A nanobody against a Thermus DUF6883 protein

The starting design was a nanobody that sat against a helix of its target, with its CDR2 reaching across to a neighbouring loop and strands. That target was a DUF6883 domain-containing protein from Thermus, possibly a single domain of it. Every structure and binding effect described here was predicted by computation, and none was measured.

The target sequence: MALGFSPEAPEALEEALLRHTEEAEEVARRPGFLGQGLVLVLRGPLRGPRREVLLQSVWYLEEEGAAARLVTAYPWRGR

The starting nanobody: QVQLQESGGGLVQPGGSLRLSCAASGTDFSINIMGWYRQAPGKERELVASINSKLFVSYAESVEGRFTISRDNVKNTLYLQMNSLKPEDTAMYYCRDFDTNSWGQGTQVTVSS

Folding the sequences together gives this model.
């Protein structure tokens, strides 16, 4: 990514992604595929070594209160 | 001062399970990011799993579906439940507090017949 993360040191991206989830706003919550689990959609900053971007990230959890794991993420261009 | 102490390692047969614990003190366990790393002989240390205080988690592809990271913010303890263990999971396992960049001394996991 052009944000300054190194593929040889993936822990920086992992940490930045978890920090993003702490700052982000939940913009959607809906049932998962075939009604299984929950899908959360978050939007907020992802802070890289060089700069930050507005990121939309999609997370899955099996039920309310369970741990949430990443499904996908991409820069959000606002419109 | 931050102190992290791992426990729960040991010798286990392939297909077995272990639960690692990391007792933490001197850190704000209510807001920090914690993770488990491992290092096998002759290999670089790698991130295995990480979790923030809101229970968002990330796993290395090699362990996803088999390992579960969790935390108890009352006991200030990080856990790693390891199921379906394989010989390639043999390594020294370390916990890390990302906020303070603190590391434990590690606990050895050996998966061998």
């Amino acid at each position: 990514m052009a944000l300054g993360f190194s593929p040889e040191a993936p822990e920086a991206l992992e940490e930045a992604l978890l920090r993003h989830t702490e700052e982000a706003e939940e913009v959607a919550r809906r049932p998962g595929f075939l009604g299984q689990g929950l899908v959360l959609v978050l939007r907020g900053p992802l802070r890289g070594p060089r700069r930050e971007v507005l990121l939309q990230s999609v997370w899955y959890l099996e039920e309310e209160g369970a741990a949430a794991r990443l499904v996908t993420a991409y820069p959000w261009r606002g419109r | 001062q931050v102190q992290l102490q791992e426990s729960g390692g040991g010798l286990v047969q392939p297909g077995g399970s272990l639960r690692l614990s990391c007792a933490a003190s001197g850190t704000d366990f209510s807001i920090n990011i914690m993770g488990w790393y491992r290092q096998a002989p002759g290999k670089e240390r790698e991130l295995v799993a990480s979790i923030n205080s809101k229970l968002f988690v990330s796993y290395a592809e090699s362990v996803e579906g088999r390992f579960t990271i969790s935390r108890d913010n009352v006991k200030n303890t990080l856990y790693l439940q390891m199921n379906s263990l394989k010989p390639e999971d043999t390594a020294m396992y370390y916990c890390r507090d990302f906020d303070t960049n603190s590391w434990g001394q590690g606990t050895q996991v050996t998966v061998s017949s």

Residues are numbered sequentially along each chain, without an antibody scheme. Along the target's helix, the binder's Leu47 lay against Glu11 and Glu14, its Phe98 against Glu15, and its Ile33 against Leu18 and Arg19. Its Asp99 formed a salt bridge with that same arginine, while its Asn52 and Lys54 made hydrogen bonds further along. Beside the helix, binder Phe56 nestled among the target's Thr21, Leu42, Trp59 and Ala68, and binder Leu55 and Val57 paired backbone to backbone with that alanine. Each trial mutated the best design so far, called the reference.

Trial 1 made V57K in CDR2, which was predicted to be damaging. The valine had rested on the target's Ala67 and Arg69, and with lysine the nanobody could not be placed reliably. A positive charge near that arginine may have been awkward in this setting, but there were no new contacts to check the idea against.

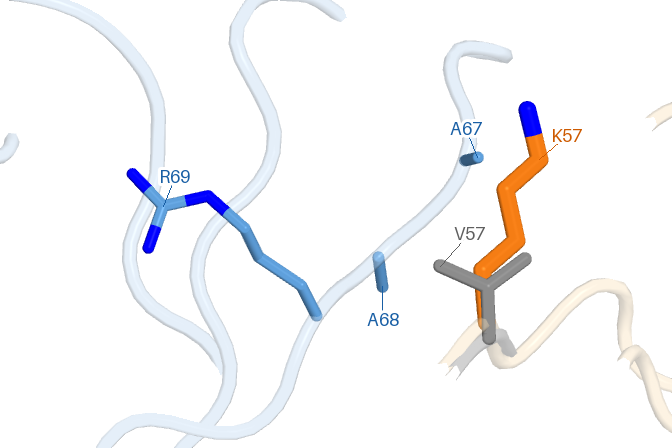
V57K laid onto the earlier pose, with the old side chain in gray, the new one in orange, and target Ala67, Ala68 and Arg69 in blue. Here and below, any dashes link polar atoms that lie close in one sampled model; only those that persist from model to model count as bonds in the text.

In trial 2, V57P was predicted to be severely damaging, and again no dependable pose emerged. Proline has no backbone amide hydrogen and restricts the shape of the chain, so it plausibly disrupted the backbone pairing that valine had made with target Ala68.

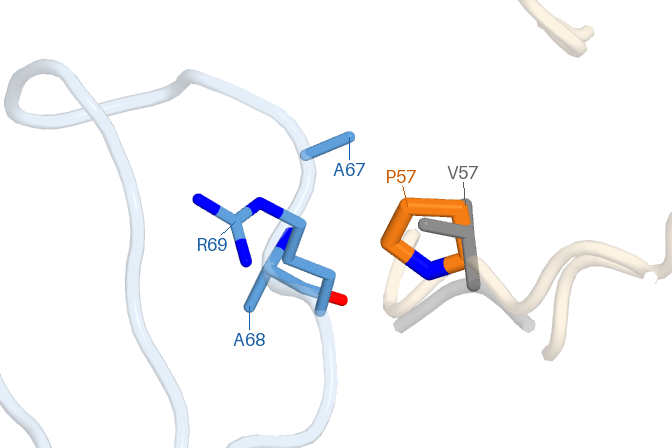
V57P laid onto the earlier pose, beside target Ala67, Ala68 and Arg69.

Trial 3 combined L55Y and F56Y in CDR2 with F98L in CDR3, and the set was predicted to be damaging. Locally, little seemed amiss. Binder Tyr55 kept its backbone bond, Tyr56 added target Leu40 to its neighbours, and Leu98 stayed on target Glu15 while its backbone bonded to Arg19. Elsewhere, packing on target Glu22 passed from binder Lys54 to Ile33, and binder Asn52 lost its bond to the backbone of target Leu18. No single mutation could be blamed.

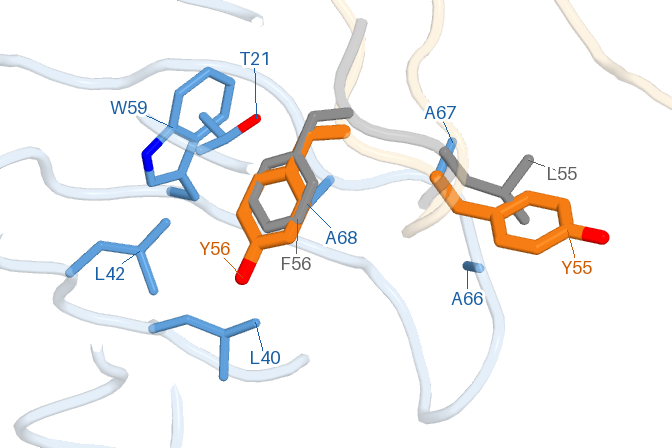
F56Y and L55Y, with target Thr21, Leu40, Leu42, Trp59 and Ala66 to Ala68.

D99E, in CDR3, was trial 4, and it was predicted to be tolerated, leaving the reference unchanged. Glutamate made the same salt bridge to target Arg19 as aspartate had. The charge apparently mattered more than the length of the side chain carrying it.

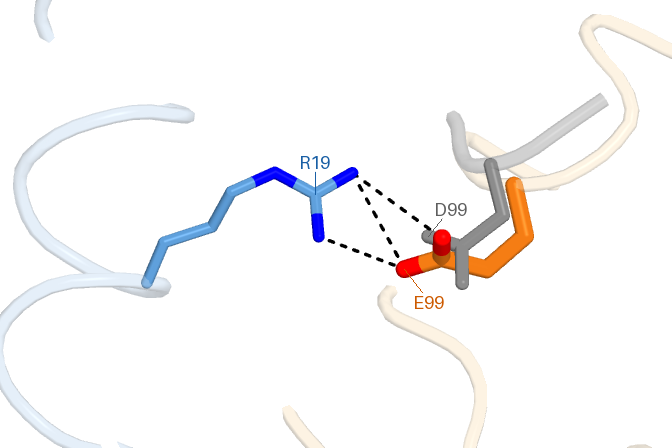
D99E beside target Arg19.

For trial 5, F56H, the prediction was a severely damaging effect. The phenylalanine had occupied a largely nonpolar patch around target Leu42 and Trp59, and the histidine variant had no trustworthy placement. Histidine is also a flat ring, but it is smaller and more polar, and was probably a poor match for that surface.

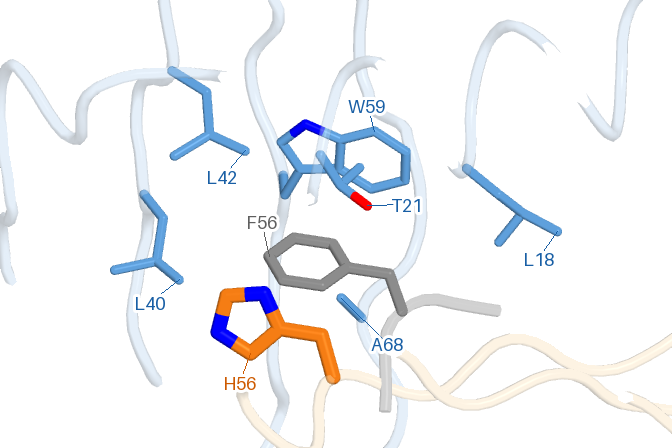
F56H among target Leu18, Thr21, Leu40, Leu42, Trp59 and Ala68.

Trial 6 made I33L in CDR1. It was predicted to be advantageous and became the reference. Leucine touched target Leu18 and Arg19 just as isoleucine had, and binder Phe56 now also reached target Leu40. Moving the side chain's branch one carbon outward may have let the surfaces settle together better while keeping the contact hydrophobic.

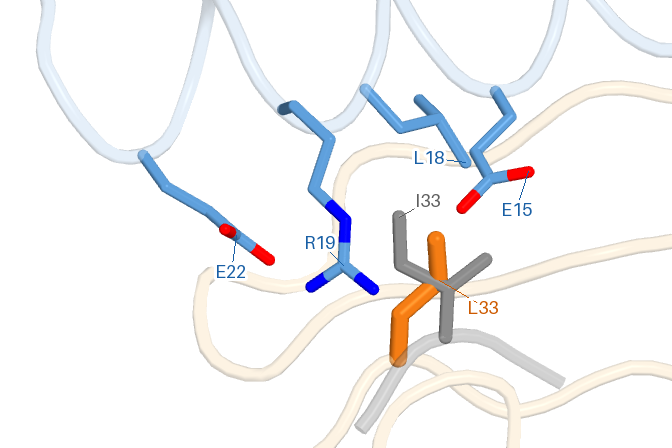
I33L with target Glu15, Leu18, Arg19 and Glu22.

In trial 7, the CDR2 mutation S50R was predicted to be damaging. The serine had only grazed target Leu18. Arginine lay against it, formed salt bridges with target Glu14 and Glu15, and bonded to the backbone of Glu11, but binder Phe98 lost its hold on Glu15. The bulky newcomer may have crowded its neighbour, or cost too much to strip of water. Attractive new contacts did not add up to a better design.

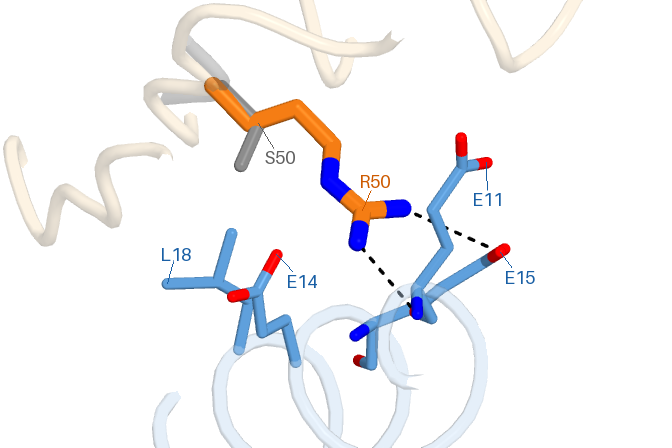
S50R with target Glu11, Glu14, Glu15 and Leu18.

Trial 8 brought together L33I, F56M and V57T, a combination predicted to be severely damaging. Binder Ile33 added a contact with target Glu22, though it undid the earlier favourable mutation. Binder Met56 no longer reached target Leu40 or Leu42, and Thr57 traded packing on target Arg69 for a further hydrogen bond to Ala68. Thinner nonpolar packing was a plausible cause, but the mutations' shares could not be separated.

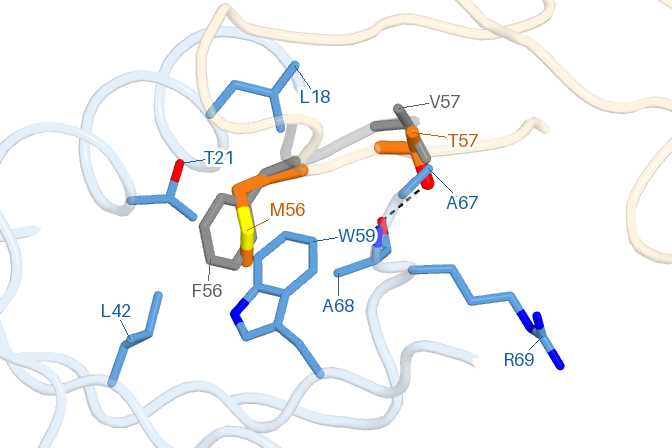
F56M and V57T, with target Leu18, Thr21, Leu42, Trp59 and Ala67 to Arg69.

Trial 9 made D99R, and the predicted effect was damaging. The salt bridge to target Arg19 disappeared, and the new arginine found no lasting partner. Taken with the tolerated glutamate, this suggested that the position was useful for its negative charge.

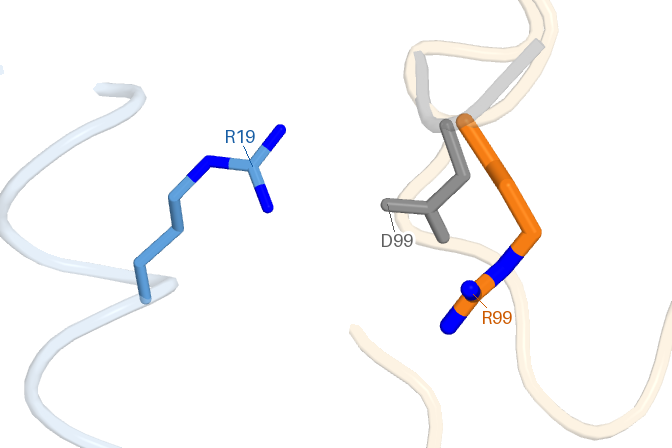
D99R beside target Arg19.

L33R, I51V and F56D, tested together in trial 10, were predicted to be severely damaging. Binder Leu33 and Phe56 had both covered nonpolar surface, while Ile51, in CDR2, had merely brushed target Leu18. The variant gave no reliable pose. Putting charges at two hydrophobic contacts was the likely trouble, although neither was tested alone.

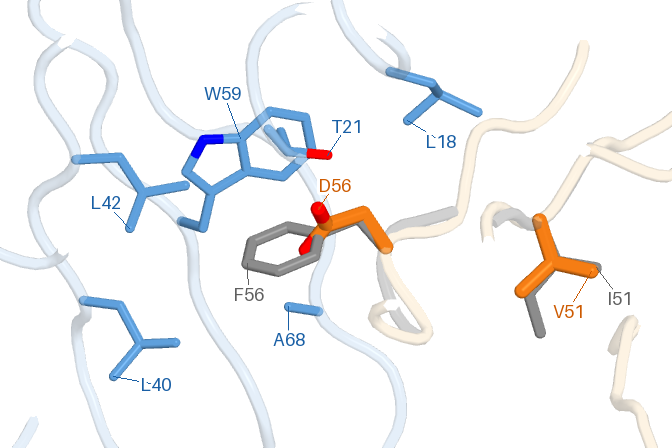
F56D and I51V laid onto the earlier pose, with target Leu18, Thr21, Leu40, Leu42, Trp59 and Ala68.

Trial 11 made F56Q, which was predicted to be severely damaging. Without the ring that had lain on target Leu40, Leu42 and Trp59, the nanobody's placement became uncertain. As with histidine, the reasonable inference was that this patch offered a polar group little in return for leaving water.

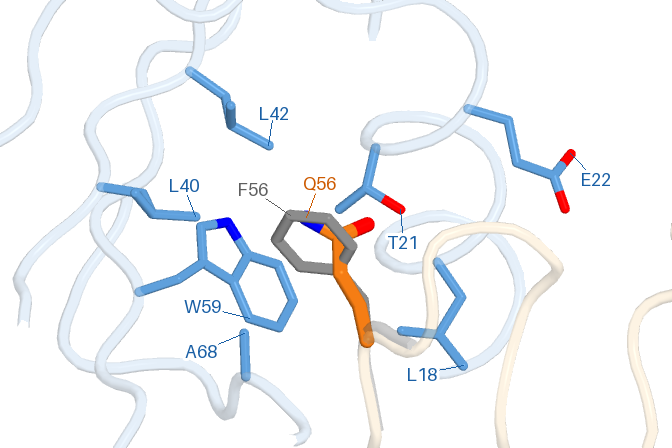
F56Q laid onto the earlier pose, with target residues including Thr21, Leu40, Leu42 and Trp59.

In trial 12, N32H in CDR1 was predicted to be advantageous, and it joined I33L in the reference. Neither the asparagine nor the histidine touched the target consistently, so the contacts did not explain the gain. An effect on the loop's own shape was one possibility.

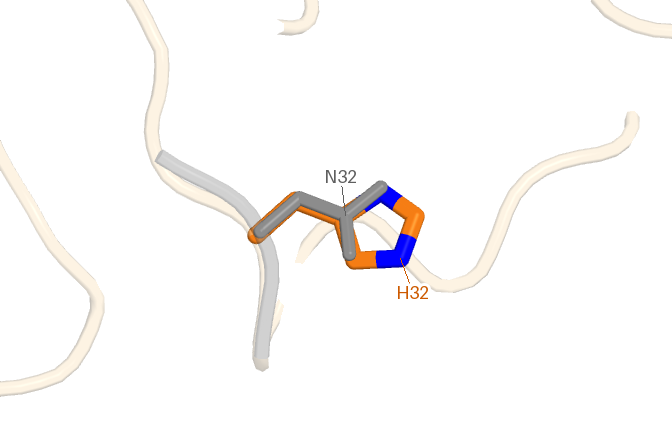
N32H, with no target residue close enough to be drawn.

Trial 13 changed three consecutive CDR2 residues, with F56L, V57K and S58R. The combination was predicted to be advantageous, and all three were carried into the reference. Binder Ser58 had simply rested on target Leu18. Arginine kept that contact, lay along target Trp59 and Ala68, bonded to the Ala68 backbone and formed a salt bridge with Glu14, putting both its long stem and its charged tip to use. Binder Leu56 left target Leu40, Leu42 and Trp59 for Leu61, while staying on Thr21 and Ala68. Binder Lys57 gave up valine's packing but kept the backbone pairing, and added a bond to the backbone of target Gly65.

The pose shifted as well. Binder Tyr37 gained a hydrogen bond to target Glu15, binder Ser50 settled onto target Leu18, and binder Asn52 bonded to the target's backbone at Thr21 instead of Leu18. The contact of binder Leu47 with target Glu11 was lost, as was the pairing of binder Leu55 with target Ala68. No one mutation could take the credit. Still, V57K had been predicted to be damaging on its own, so its effect seemed to depend on the residues around it.

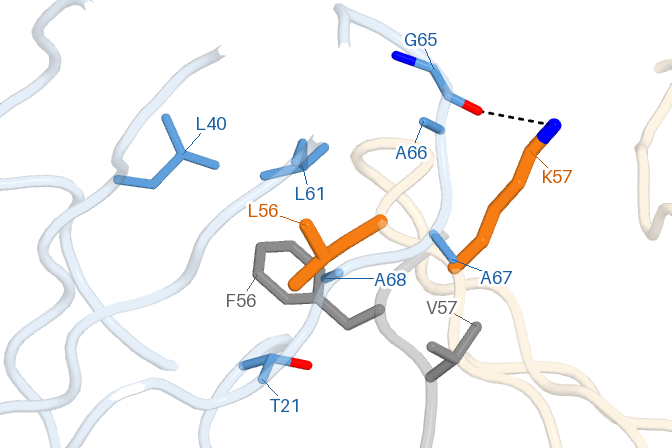
F56L and V57K, with target Thr21, Leu40, Leu61 and Gly65 to Ala68.

For trial 14, F98W in CDR3, a damaging effect was predicted. Tryptophan stayed on target Glu15 and also reached Leu18, but binder Leu56 came away from target Thr21. The larger ring may have nudged the nanobody enough to loosen the fit of CDR2.

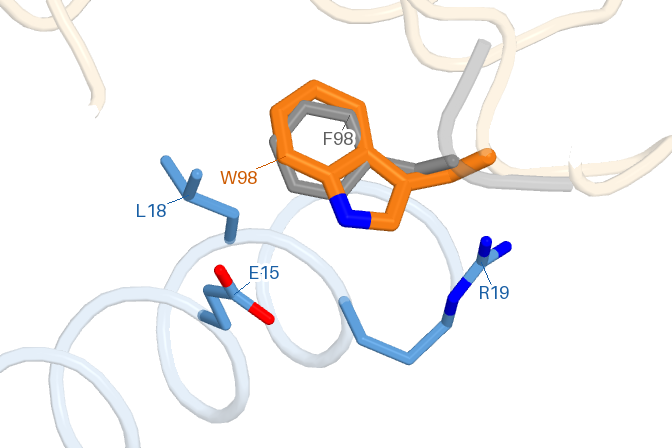
F98W with target Glu15, Leu18 and Arg19.

Trial 15 made S30R in CDR1, which was predicted to be tolerated and was not carried forward. Neither residue had a persistent contact with the target, which probably explained why so large a change in size and charge mattered so little.

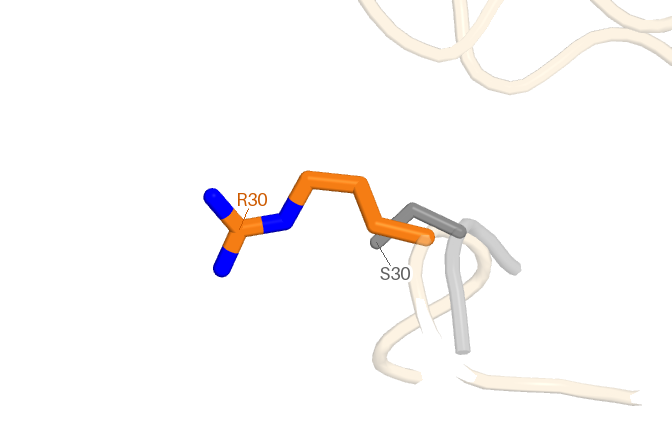
S30R, with no target residue near enough to be drawn.

In trial 16, S50G, K57S and R58H were together predicted to be severely damaging. Binder Gly50 hardly reached target Leu18, and Ser57 kept the backbone pairing but lost the bond to target Gly65. Binder His58 still touched target Trp59, but made only a hydrogen bond to Glu14 and let go of Leu18 and Ala68. A new contact between binder Leu47 and target Leu18 apparently could not make up for shortening all three side chains.

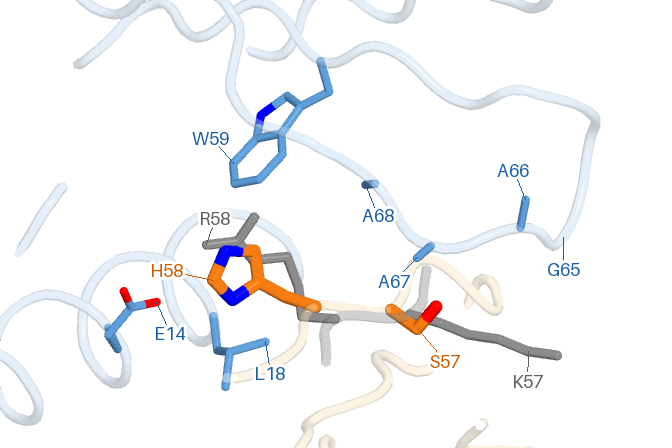
R58H and K57S, with target Glu14, Leu18, Trp59 and Gly65 to Ala68.

R58W, in trial 17, was predicted to be damaging. Tryptophan lay against target Glu14 and Leu18, but without arginine's salt bridge or its contacts with Trp59 and Ala68. The changes spread: binder Tyr37 and Ser50 lost their contacts, and Asp99 lost its bridge to target Arg19, which now had the like charge of binder Arg96 nearby. Binder Phe98 gained packing on that target arginine, and binder Lys54 a bond to the backbone of target Ala24. On balance, Arg58 seemed to help hold the wider interface in register.

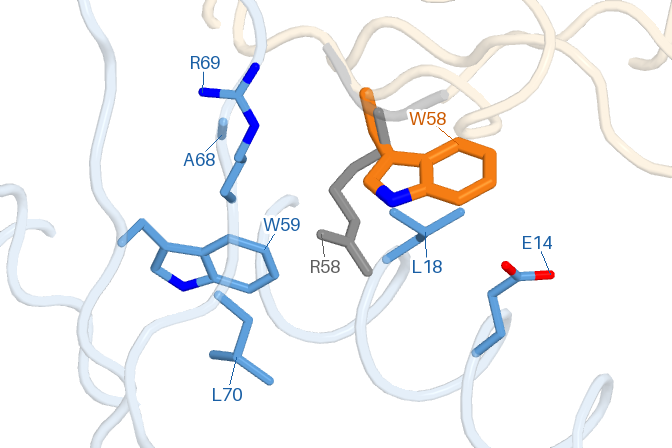
R58W with target Glu14, Leu18, Trp59 and Ala68 to Leu70.

Trial 18 made N52Q in CDR2, and the predicted effect was severely damaging. Asparagine had bonded to both the side chain and the backbone of target Thr21 while resting on Glu22. Glutamine instead touched target Leu18 and Ala67 and bonded to the Ala68 backbone, with the nanobody in a different pose. The amide group was the same, so one extra carbon had probably spoiled a closely spaced set of hydrogen bonds.

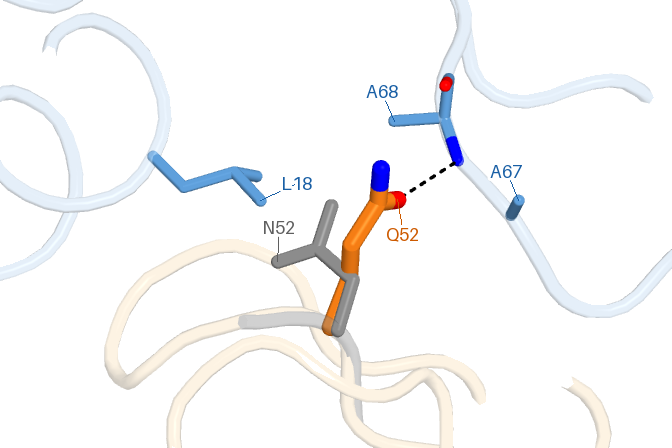
N52Q, with the old binder laid onto the new pose, beside target Leu18, Ala67 and Ala68.

The best design overall was the one from trial 13, carrying N32H, I33L, F56L, V57K and S58R. It was predicted to be far better than the start, although confidence in its modelled interface was only moderate.

Its sequence: QVQLQESGGGLVQPGGSLRLSCAASGTDFSIHLMGWYRQAPGKERELVASINSKLLKRYAESVEGRFTISRDNVKNTLYLQMNSLKPEDTAMYYCRDFDTNSWGQGTQVTVSS

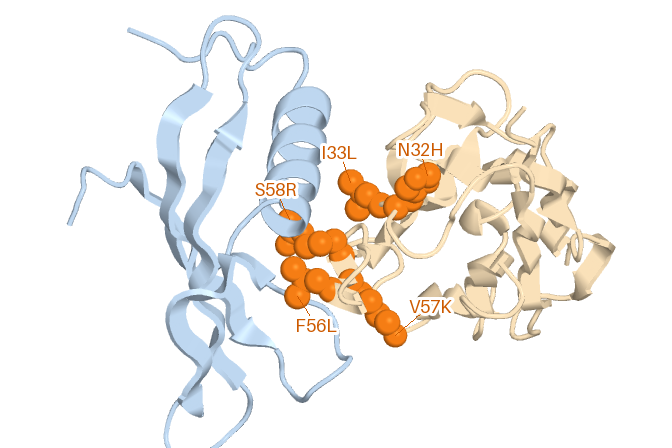
The whole final complex, with the target in pale blue, the binder in pale orange, and side chains that differ from the start as orange spheres.

Against this target, the predictions favoured a binder whose CDR2 carried the interface, spanning the helix and the loop around target Ala68. That meant a short amide, asparagine, at binder position 52 for target Thr21, a hydrophobic side chain at 56, and a backbone at 57 free to pair with target Ala68. The best arrangement had Leu56, Lys57 and Arg58 as a set, with the arginine lying across target Leu18 and Trp59 and pairing with Glu14.

Along the helix, they favoured leucine at binder position 33, phenylalanine at 98, and either acidic residue at 99 to meet target Arg19. Histidine at binder position 32 helped for reasons that remained unclear. In the final model, binder Tyr37 and Arg96 also engaged target Glu15, binder Ser53 bonded to target Glu22, and binder Glu64 paired with target Arg69, though none of these was varied.

The predictions went against polar or charged side chains at binder position 56, proline at 57, a longer amide at 52 and a positive charge at 99. They also disfavoured tryptophan at 58 or 98 and arginine at 50, bulky residues whose new contacts came with losses elsewhere in the interface.